Designing a minibinder against an SprT-like domain

This site on an SprT-like domain-containing protein from Desulfuromonas sp. posed a mixed chemical problem. It offered an exposed β-strand with backbone groups available for pairing, surrounded by arginines, lysines and histidines. A binder had to cover that surface without stranding polar groups that water would otherwise satisfy.

Target sequence: MIVQLLARNAKNAQSLGKKIMNVAQLVCKLNLQSRVESALAANGKSGLPARAAALPVHRSHALKRLGSYVARGEEPVAIRLQFAVEEEVLIDTFLHELAHCLDHLLNQPGKRYRSAHGRGWKHWAESFGIDPVRCGESATLKRLHAERLKVVAVCKRCGFELKRLKRLPRNRRYLHPKCGGRLVPVREC

Starting binder, 63 residues: MSEEEEKRRIREAFERFRRDHPDEPNYEAVIDHVFGWDEMYIYVTFYNKRTGRFLQRERIKVN

The two are predicted to dock like this:
Amino acid sequence: MIVQLLARNAKNAQSLGKKIMNVAQLVCKLNLQSRVESALAANGKSGLPARAAALPVHRSHALKRLGSYVARGEEPVAIRLQFAVEEEVLIDTFLHELAHCLDHLLNQPGKRYRSAHGRGWKHWAESFGIDPVRCGESATLKRLHAERLKVVAVCKRCGFELKRLKRLPRNRRYLHPKCGGRLVPVREC
Amino acid sequence: MSEEEEKRRIREAFERFRRDHPDEPNYEAVIDHVFGWDEMYIYVTFYNKRTGRFLQRERIKVN
Repeated sequence: MIVQLLARNAKNAQSLGKKIMNVAQLVCKLNLQSRVESALAANGKSGLPARAAALPVHRSHALKRLGSYVARGEEPVAIRLQFAVEEEVLIDTFLHELAHCLDHLLNQPGKRYRSAHGRGWKHWAESFGIDPVRCGESATLKRLHAERLKVVAVCKRCGFELKRLKRLPRNRRYLHPKCGGRLVPVREC
Repeated sequence: MSEEEEKRRIREAFERFRRDHPDEPNYEAVIDHVFGWDEMYIYVTFYNKRTGRFLQRERIKVN
């Protein structure tokens, strides 16, 4: 039973990555209702503010970013999340971004969100049980990034191989910083 | 980084934008609070409000 629940949760996280949804739906799909309700109650709230609950959650395809909270002027716009990560990383990232949304809406209402990493945000992060000072990491995403790197140029002087996600423009010249040799783009085959 | 320093750096990004684009009075700013590998940072991105055309982006490292 426990193994089946863990497998189901991992599969649910993968399937969620293909659809546009909102915060309330994602809280439900990640089984975070009790955790979010406890944090809200500890702060004197009976539920998510309507703006937070309805806030869009967009899938990010970034390989070096886990998520972000996006605002335009005084208005929340969206949470962006990379779903191709371990479930615990996805949950921690989501709660990190939701903490920004709640800090913005409840501690800085009607204002541009310019003190995003202060006491207010840290308090919400701690209420969710996440570490406000720790940066995220994902072995899965790092491996995916490494798998997508390819040799895009070779130094003519020393044979150094430049690895990138995207091929270099053919009409540009690049130098190997260490030895000064010309980096010659690799042709597609 | 302190709350005061974060506010100051964002204010300076707006000041730089207005200095660099004095003929662009009708802009909007989108602020992204990014959680990434080994760092947290803020993007402040300026767009023409009417057309949505990209004008300028500032990156502010938080930690």

Every structure and binding effect described here was predicted by computation, and none was measured. Initially, the binder's first strand paired with the target between Leu66 and Gly73, while its first helix lay against the target's Arg112–Gly118 loop. Each candidate was made by editing the running best and was compared with it.

1. Asn63→Met scored about level with the starting design. The asparagine at the binder's C-terminus had only grazed the target's Cys135, whereas methionine rested against both Val133 and Cys135. That extra nonpolar contact, perhaps too peripheral to matter, was not kept.

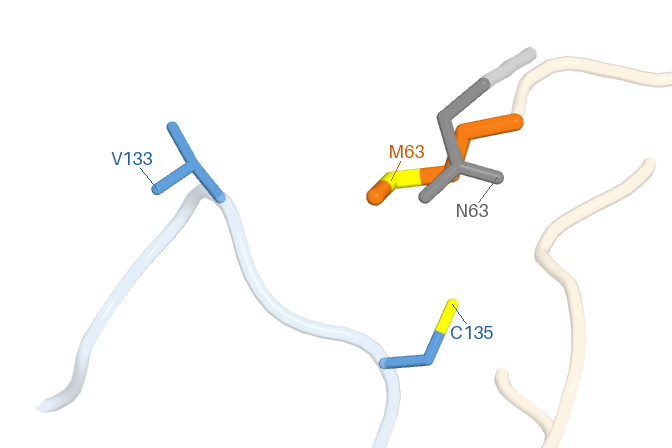
Asn63→Met near target Val133 and Cys135, with the old side chain in gray, the new one in orange and target residues in blue. Here and below, any dashes link polar atoms that lie close in one sampled model; the description keeps to bonds found in a majority of the models.

2. Phe35→Gln + Glu39→Trp + Tyr43→Trp scored below the running best. The binder adopted a different pose. Phe35, in the first strand, had nestled among the target's Leu66, Thr93, His96, Cys135 and Gly136, but Gln35 lay against His100 and Ala116. The tryptophans replaced marginal contacts, with Trp39 meeting the target's Arg65 and Ser68, and Trp43 its Arg80. Losing the ring may have unseated the strand, though the edits could not be separated.

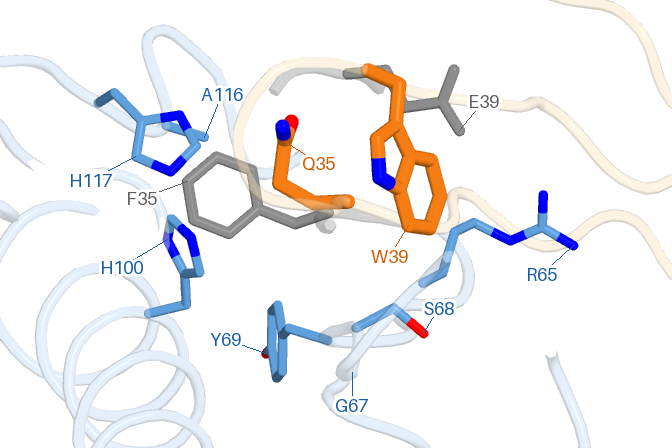
Phe35→Gln and Glu39→Trp, with the old binder laid onto the new pose, near target Arg65, Ser68, Tyr69, His100 and Ala116.

3. Trp37→Leu was predicted to stabilize the complex and was carried forward. Leucine, in the loop after the first strand, kept tryptophan's contacts with the target's Lys64, Leu141 and Lys142, gave up His145, and reached Leu66, Glu137 and Ser138. Backbone hydrogen bonds formed to the target's Lys64 and Gly136, and binder Asp38 gained a salt bridge to Lys142. The smaller hydrophobic side chain probably let the whole loop settle closer.

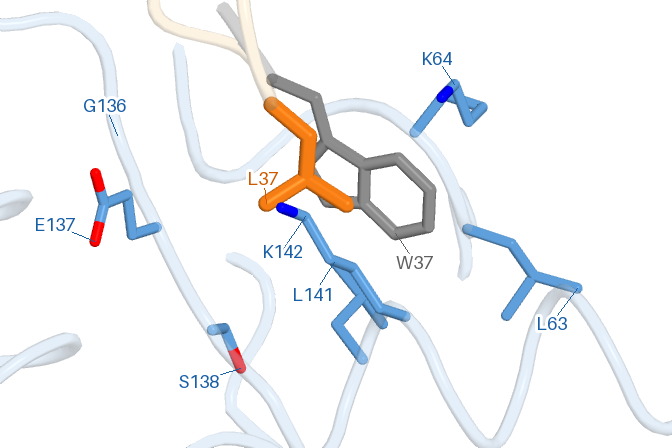
Trp37→Leu among target Lys64, Gly136, Glu137, Ser138, Leu141 and Lys142.

4. Asp32→Trp scored far below the running best. No reliable binding arrangement emerged, so the new contacts were unknown. From the first strand, aspartate had touched the target's Val70 and formed a salt bridge with Arg80. Tryptophan removed that charge and may also have been too bulky.

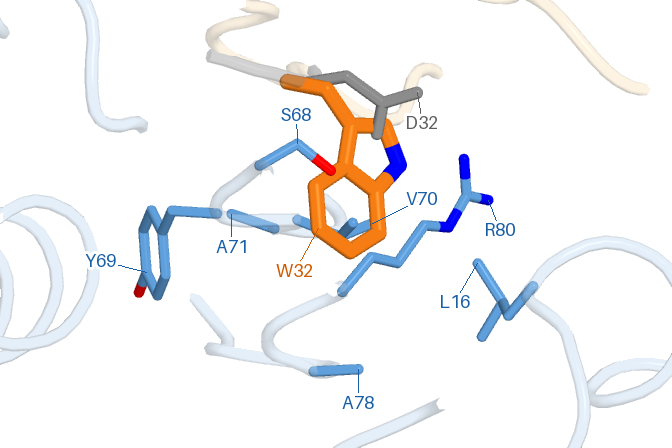
Asp32→Trp, laid onto the earlier design's pose, near target Ser68, Val70 and Arg80.

5. Val34→Ser + Phe35→His + Met40→Asn scored above the running best and replaced it. His35 preserved the backbone pairing with the target's Leu66 and Gly67, stayed against His96, and added a hydrogen bond to the backbone of Arg134. In the binder's loop, Asn40 bonded to that same backbone, whereas methionine had leaned on the target's His117. Ser34 made lighter contact than valine with the target's Arg65 and Ser68, and binder Asp38 lost its bonds to Gly136 and Lys142. Satisfying exposed backbone plausibly outweighed those losses, but no single edit could be credited.

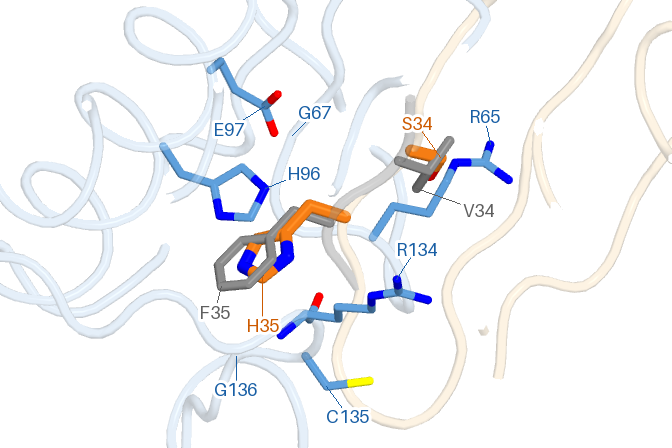
Phe35→His and Val34→Ser near target Arg65, Gly67, His96, Arg134 and Cys135.

6. Lys7→Ile left the predicted stability essentially unchanged and was not retained. Both side chains reached from the first helix to the target's Arg114 and Ser115, suggesting that this contact relied on hydrocarbon more than on lysine's charge.

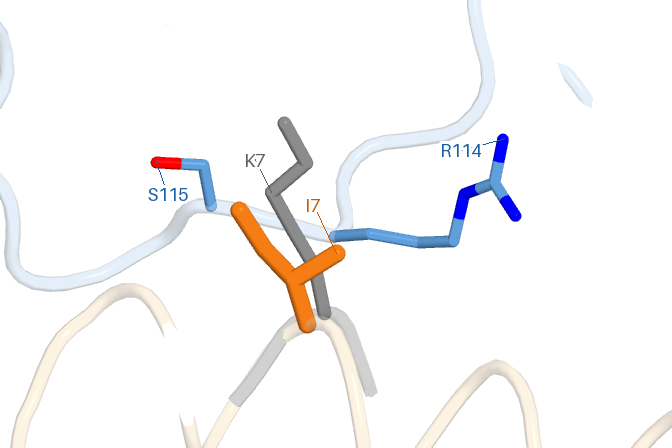
Lys7→Ile beside target Arg114 and Ser115.

7. Glu28→Asp scored roughly the same as the running best, which stayed in place. The shorter acid, early in the first strand, still touched the target's Arg72 but lost the salt bridge to it. An ion pair at the interface's edge may have been worth little in competition with water.

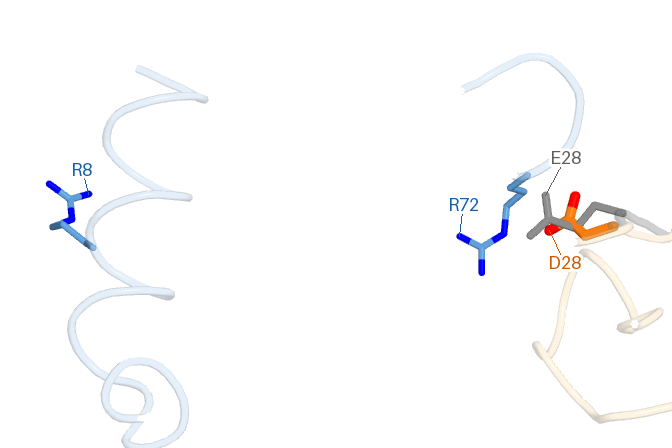
Glu28→Asp near target Arg8 and Arg72.

8. Gly36→Phe was predicted to destabilize the complex. Glycine, at the end of the first strand, had made a backbone hydrogen bond with the target's Gly136. Phenylalanine lost it and lay against Lys64 and Arg65. Neighboring binder His35 gained hydrogen bonds to the target's His96 and Glu97 but left Leu66, so the added bulk seemed to disturb how the strand sat.

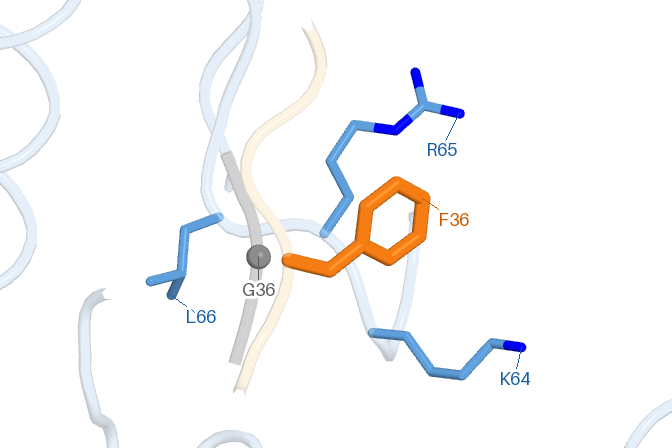
Gly36→Phe beside target Lys64, Arg65 and Leu66.

9. Met1→Trp + His33→Thr + Gly36→Phe scored on a par with the running best and was set aside. Trp1 preserved methionine's backbone hydrogen bond to the target's Arg134. In the first strand, Thr33 exchanged histidine's bond to the target's Tyr113 backbone for one to Tyr69, and also touched His100. Phe36 again met the target's Lys64 and Arg65, this time keeping the Gly136 bond. The other edits apparently offset its cost, although which one did so was unclear.

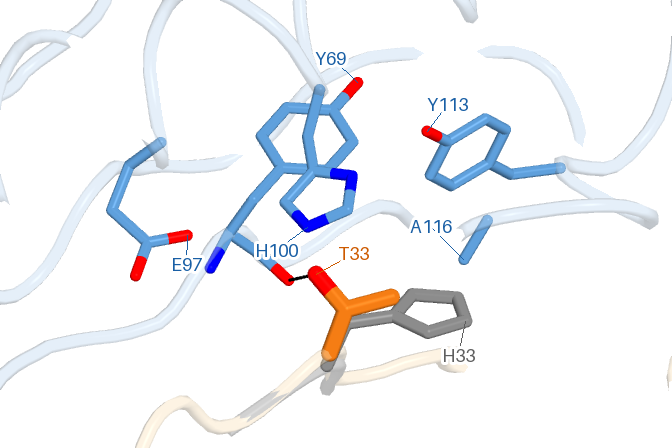
His33→Thr among target Tyr69, Glu97, His100, Tyr113 and Ala116.

10. Phe14→His scored far below the running best. Phenylalanine, in the first helix, had lain against the target's Arg112, which histidine scarcely reached. Binder Glu3 also lost its hold on the target's Ser115. A phenyl ring suits arginine's flat guanidinium group and hydrocarbon stem, and the smaller, more polar imidazole was probably a poor substitute.

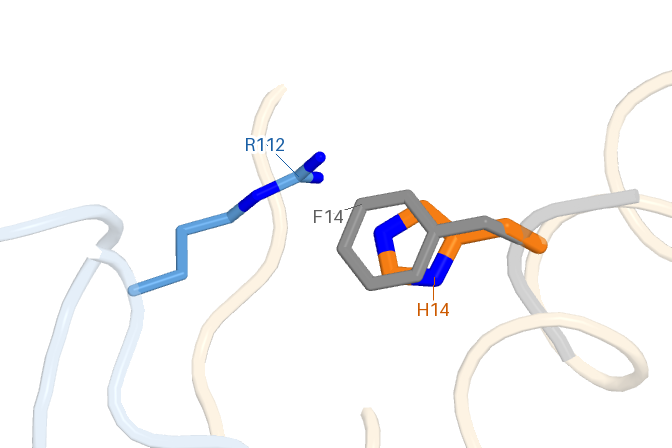
Phe14→His opposite target Arg112.

11. Phe14→Leu was predicted to destabilize the complex, though less severely than histidine. Leucine maintained the contact with the target's Arg112. Together, these candidates suggested that hydrophobic bulk supplied part of the benefit here and a broad aromatic face the rest.

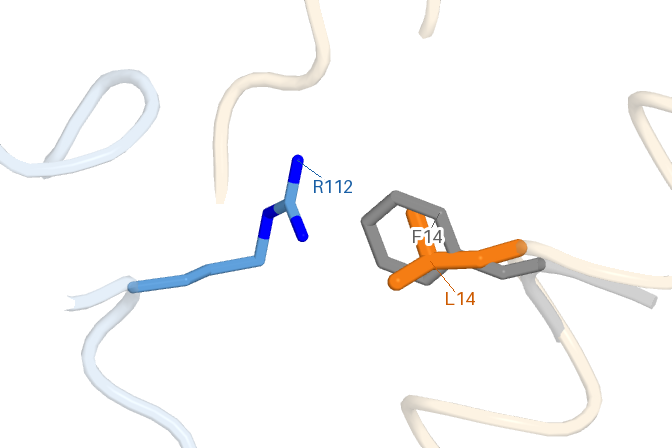
Phe14→Leu opposite target Arg112.

12. Ala29→Lys + His33→Gln + His35→Leu scored far below the running best. The prediction found no trustworthy placement for the binder. All three positions had paired with the target's backbone: Ala29 with Gly73, His33 with Tyr69, and His35 with Leu66 and Gly67. Leucine could not reproduce the His35 side-chain hydrogen bond, and lysine brought positive charge to a basic surface, but the blame could not be apportioned.

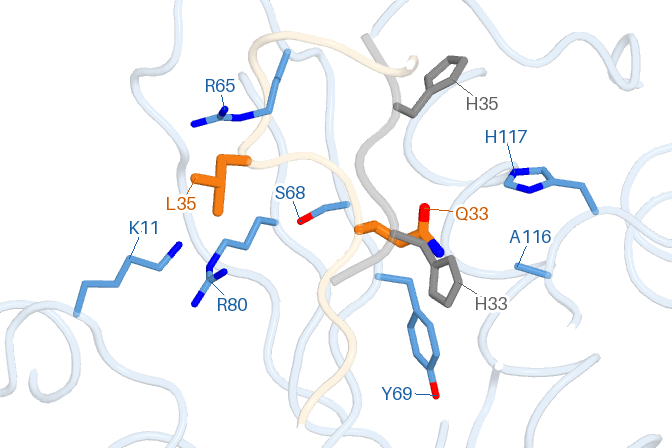
His35→Leu and His33→Gln, laid onto the earlier design's pose, near target Arg65, Ser68, Tyr69, Ala116 and His117.

13. Ser34→Trp was predicted to destabilize the complex greatly. Serine had only brushed the target's Arg65, Gly67 and Ser68, and tryptophan pressed against them. The contacts alone did not explain the drop. Since valine had also been accommodated, the indole may simply have been too large for the paired strands.

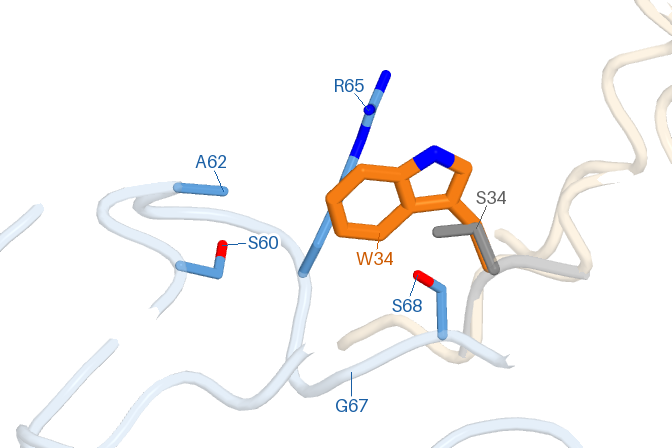
Ser34→Trp beside target Arg65, Gly67 and Ser68.

14. His33→Gln + Asp38→Thr + Asn40→Glu scored far below the running best. Gln33 kept the strand pairing but lost the hydrogen bond to the target's Tyr113 backbone. Thr38 gave up the salt bridge that aspartate had by then formed with the target's Lys64. Glu40 still touched the target's Arg134 but no longer bonded to its backbone, consistent with a carboxylate being unable to donate a hydrogen bond as an amide can. These polar losses may have added up, though none was tested alone.

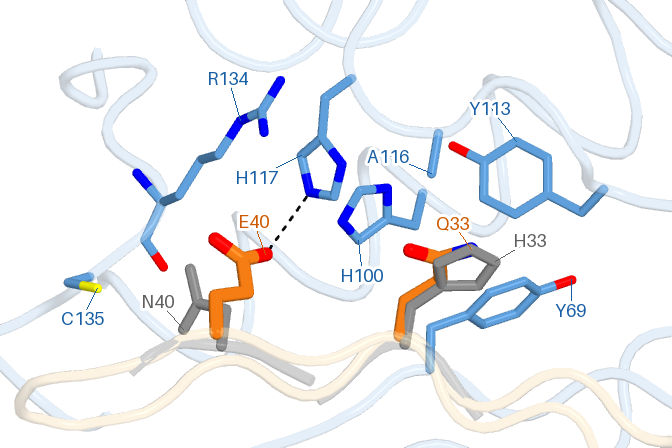
His33→Gln and Asn40→Glu near target Tyr69, Tyr113, Ala116 and Arg134.

15. Asp32→Glu scored above the running best and took its place. Glutamate retained aspartate's salt bridge to the target's Arg80, hydrogen bond to Ser68 and contact with Val70, while fitting more closely against Ser68. The extra methylene probably let the carboxylate reach its partners more comfortably.

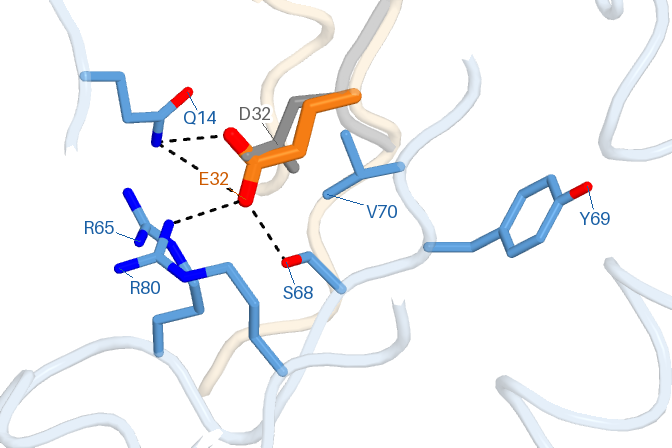
Asp32→Glu among target Ser68, Val70 and Arg80.

16. His35→Gly was predicted to destabilize the complex severely. Backbone pairing with the target's Leu66 and Gly67 survived, but the packing against Leu66, His96, Arg134 and Cys135 vanished, along with the hydrogen bond to Arg134. Pairing alone was evidently insufficient: glycine presumably left a cavity and made the strand more flexible.

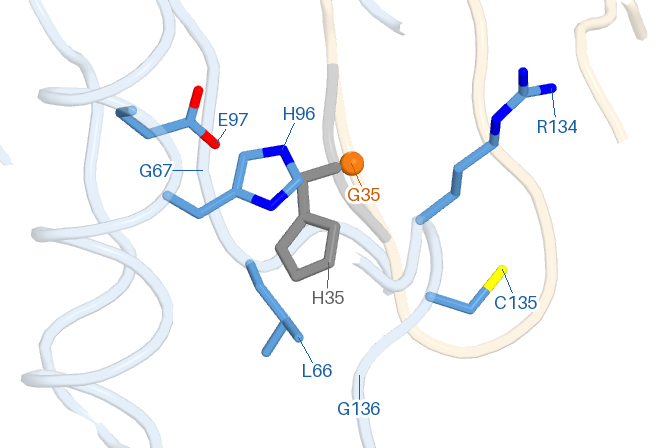
His35→Gly among target Leu66, Gly67, His96, Arg134 and Cys135.

17. Gly36→Met scored below the running best. Like phenylalanine, methionine lay against the target's Lys64 and Arg65. It kept glycine's bond to the target's Gly136, so losing that bond could not be the general explanation. Glycine's small size or backbone freedom may have suited the turn into the loop.

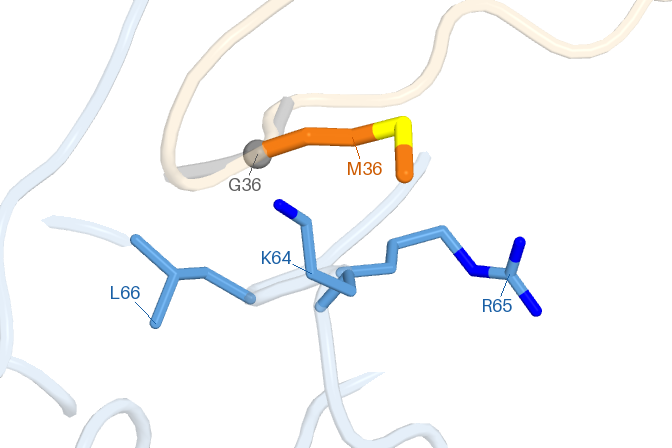
Gly36→Met beside target Lys64, Arg65 and Leu66.

18. Glu32→Ala was predicted to destabilize the complex. Alanine lost the salt bridge to the target's Arg80 and the hydrogen bond to Ser68, and only skimmed Tyr69 and Val70. Binder Asp38 also parted from the target's Lys64. Alanine cost less than tryptophan had, suggesting that both charge and fit mattered here.

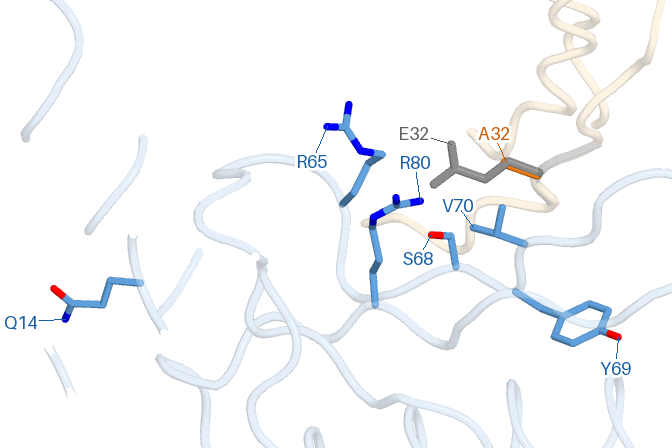
Glu32→Ala near target Ser68, Tyr69, Val70 and Arg80.

The best design overall was candidate 15, carrying Asp32→Glu + Val34→Ser + Phe35→His + Trp37→Leu + Met40→Asn. It scored far above the starting design, with a confidently predicted interface.

Final sequence: MSEEEEKRRIREAFERFRRDHPDEPNYEAVIEHSHGLDENYIYVTFYNKRTGRFLQRERIKVN

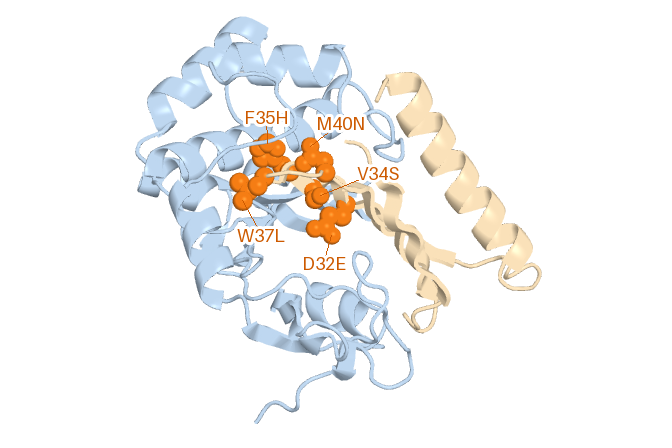
The whole final complex, with the target in pale blue, the binder in pale orange and side chains that differ from the start as orange spheres.

The predictions favored a binder strand paired along the target's Leu66–Gly73 stretch, with closely fitted side chains. Position 32 preferred an acid, ideally glutamate, facing the target's Arg80 and Ser68. Position 35 favored a ring beside the target's His96, and position 37 a compact hydrophobe near its Leu66 and Leu141. On the helix, binder Phe14 was the best partner tried for the target's Arg112. Hydrogen bonds from binder His33, His35 and Asn40 to the target's backbone at Tyr113 and Arg134 accompanied the best designs, although their individual worth remained uncertain.

Binder positions 7, 28 and 63 tolerated the edits tried. The predictions argued against tryptophan at 32, 34 or 37, against replacing Gly36 on its own with a large residue, and against stripping away the side chain at 32 or 35. Added contact often failed to help, and fit appeared to count for more than bulk.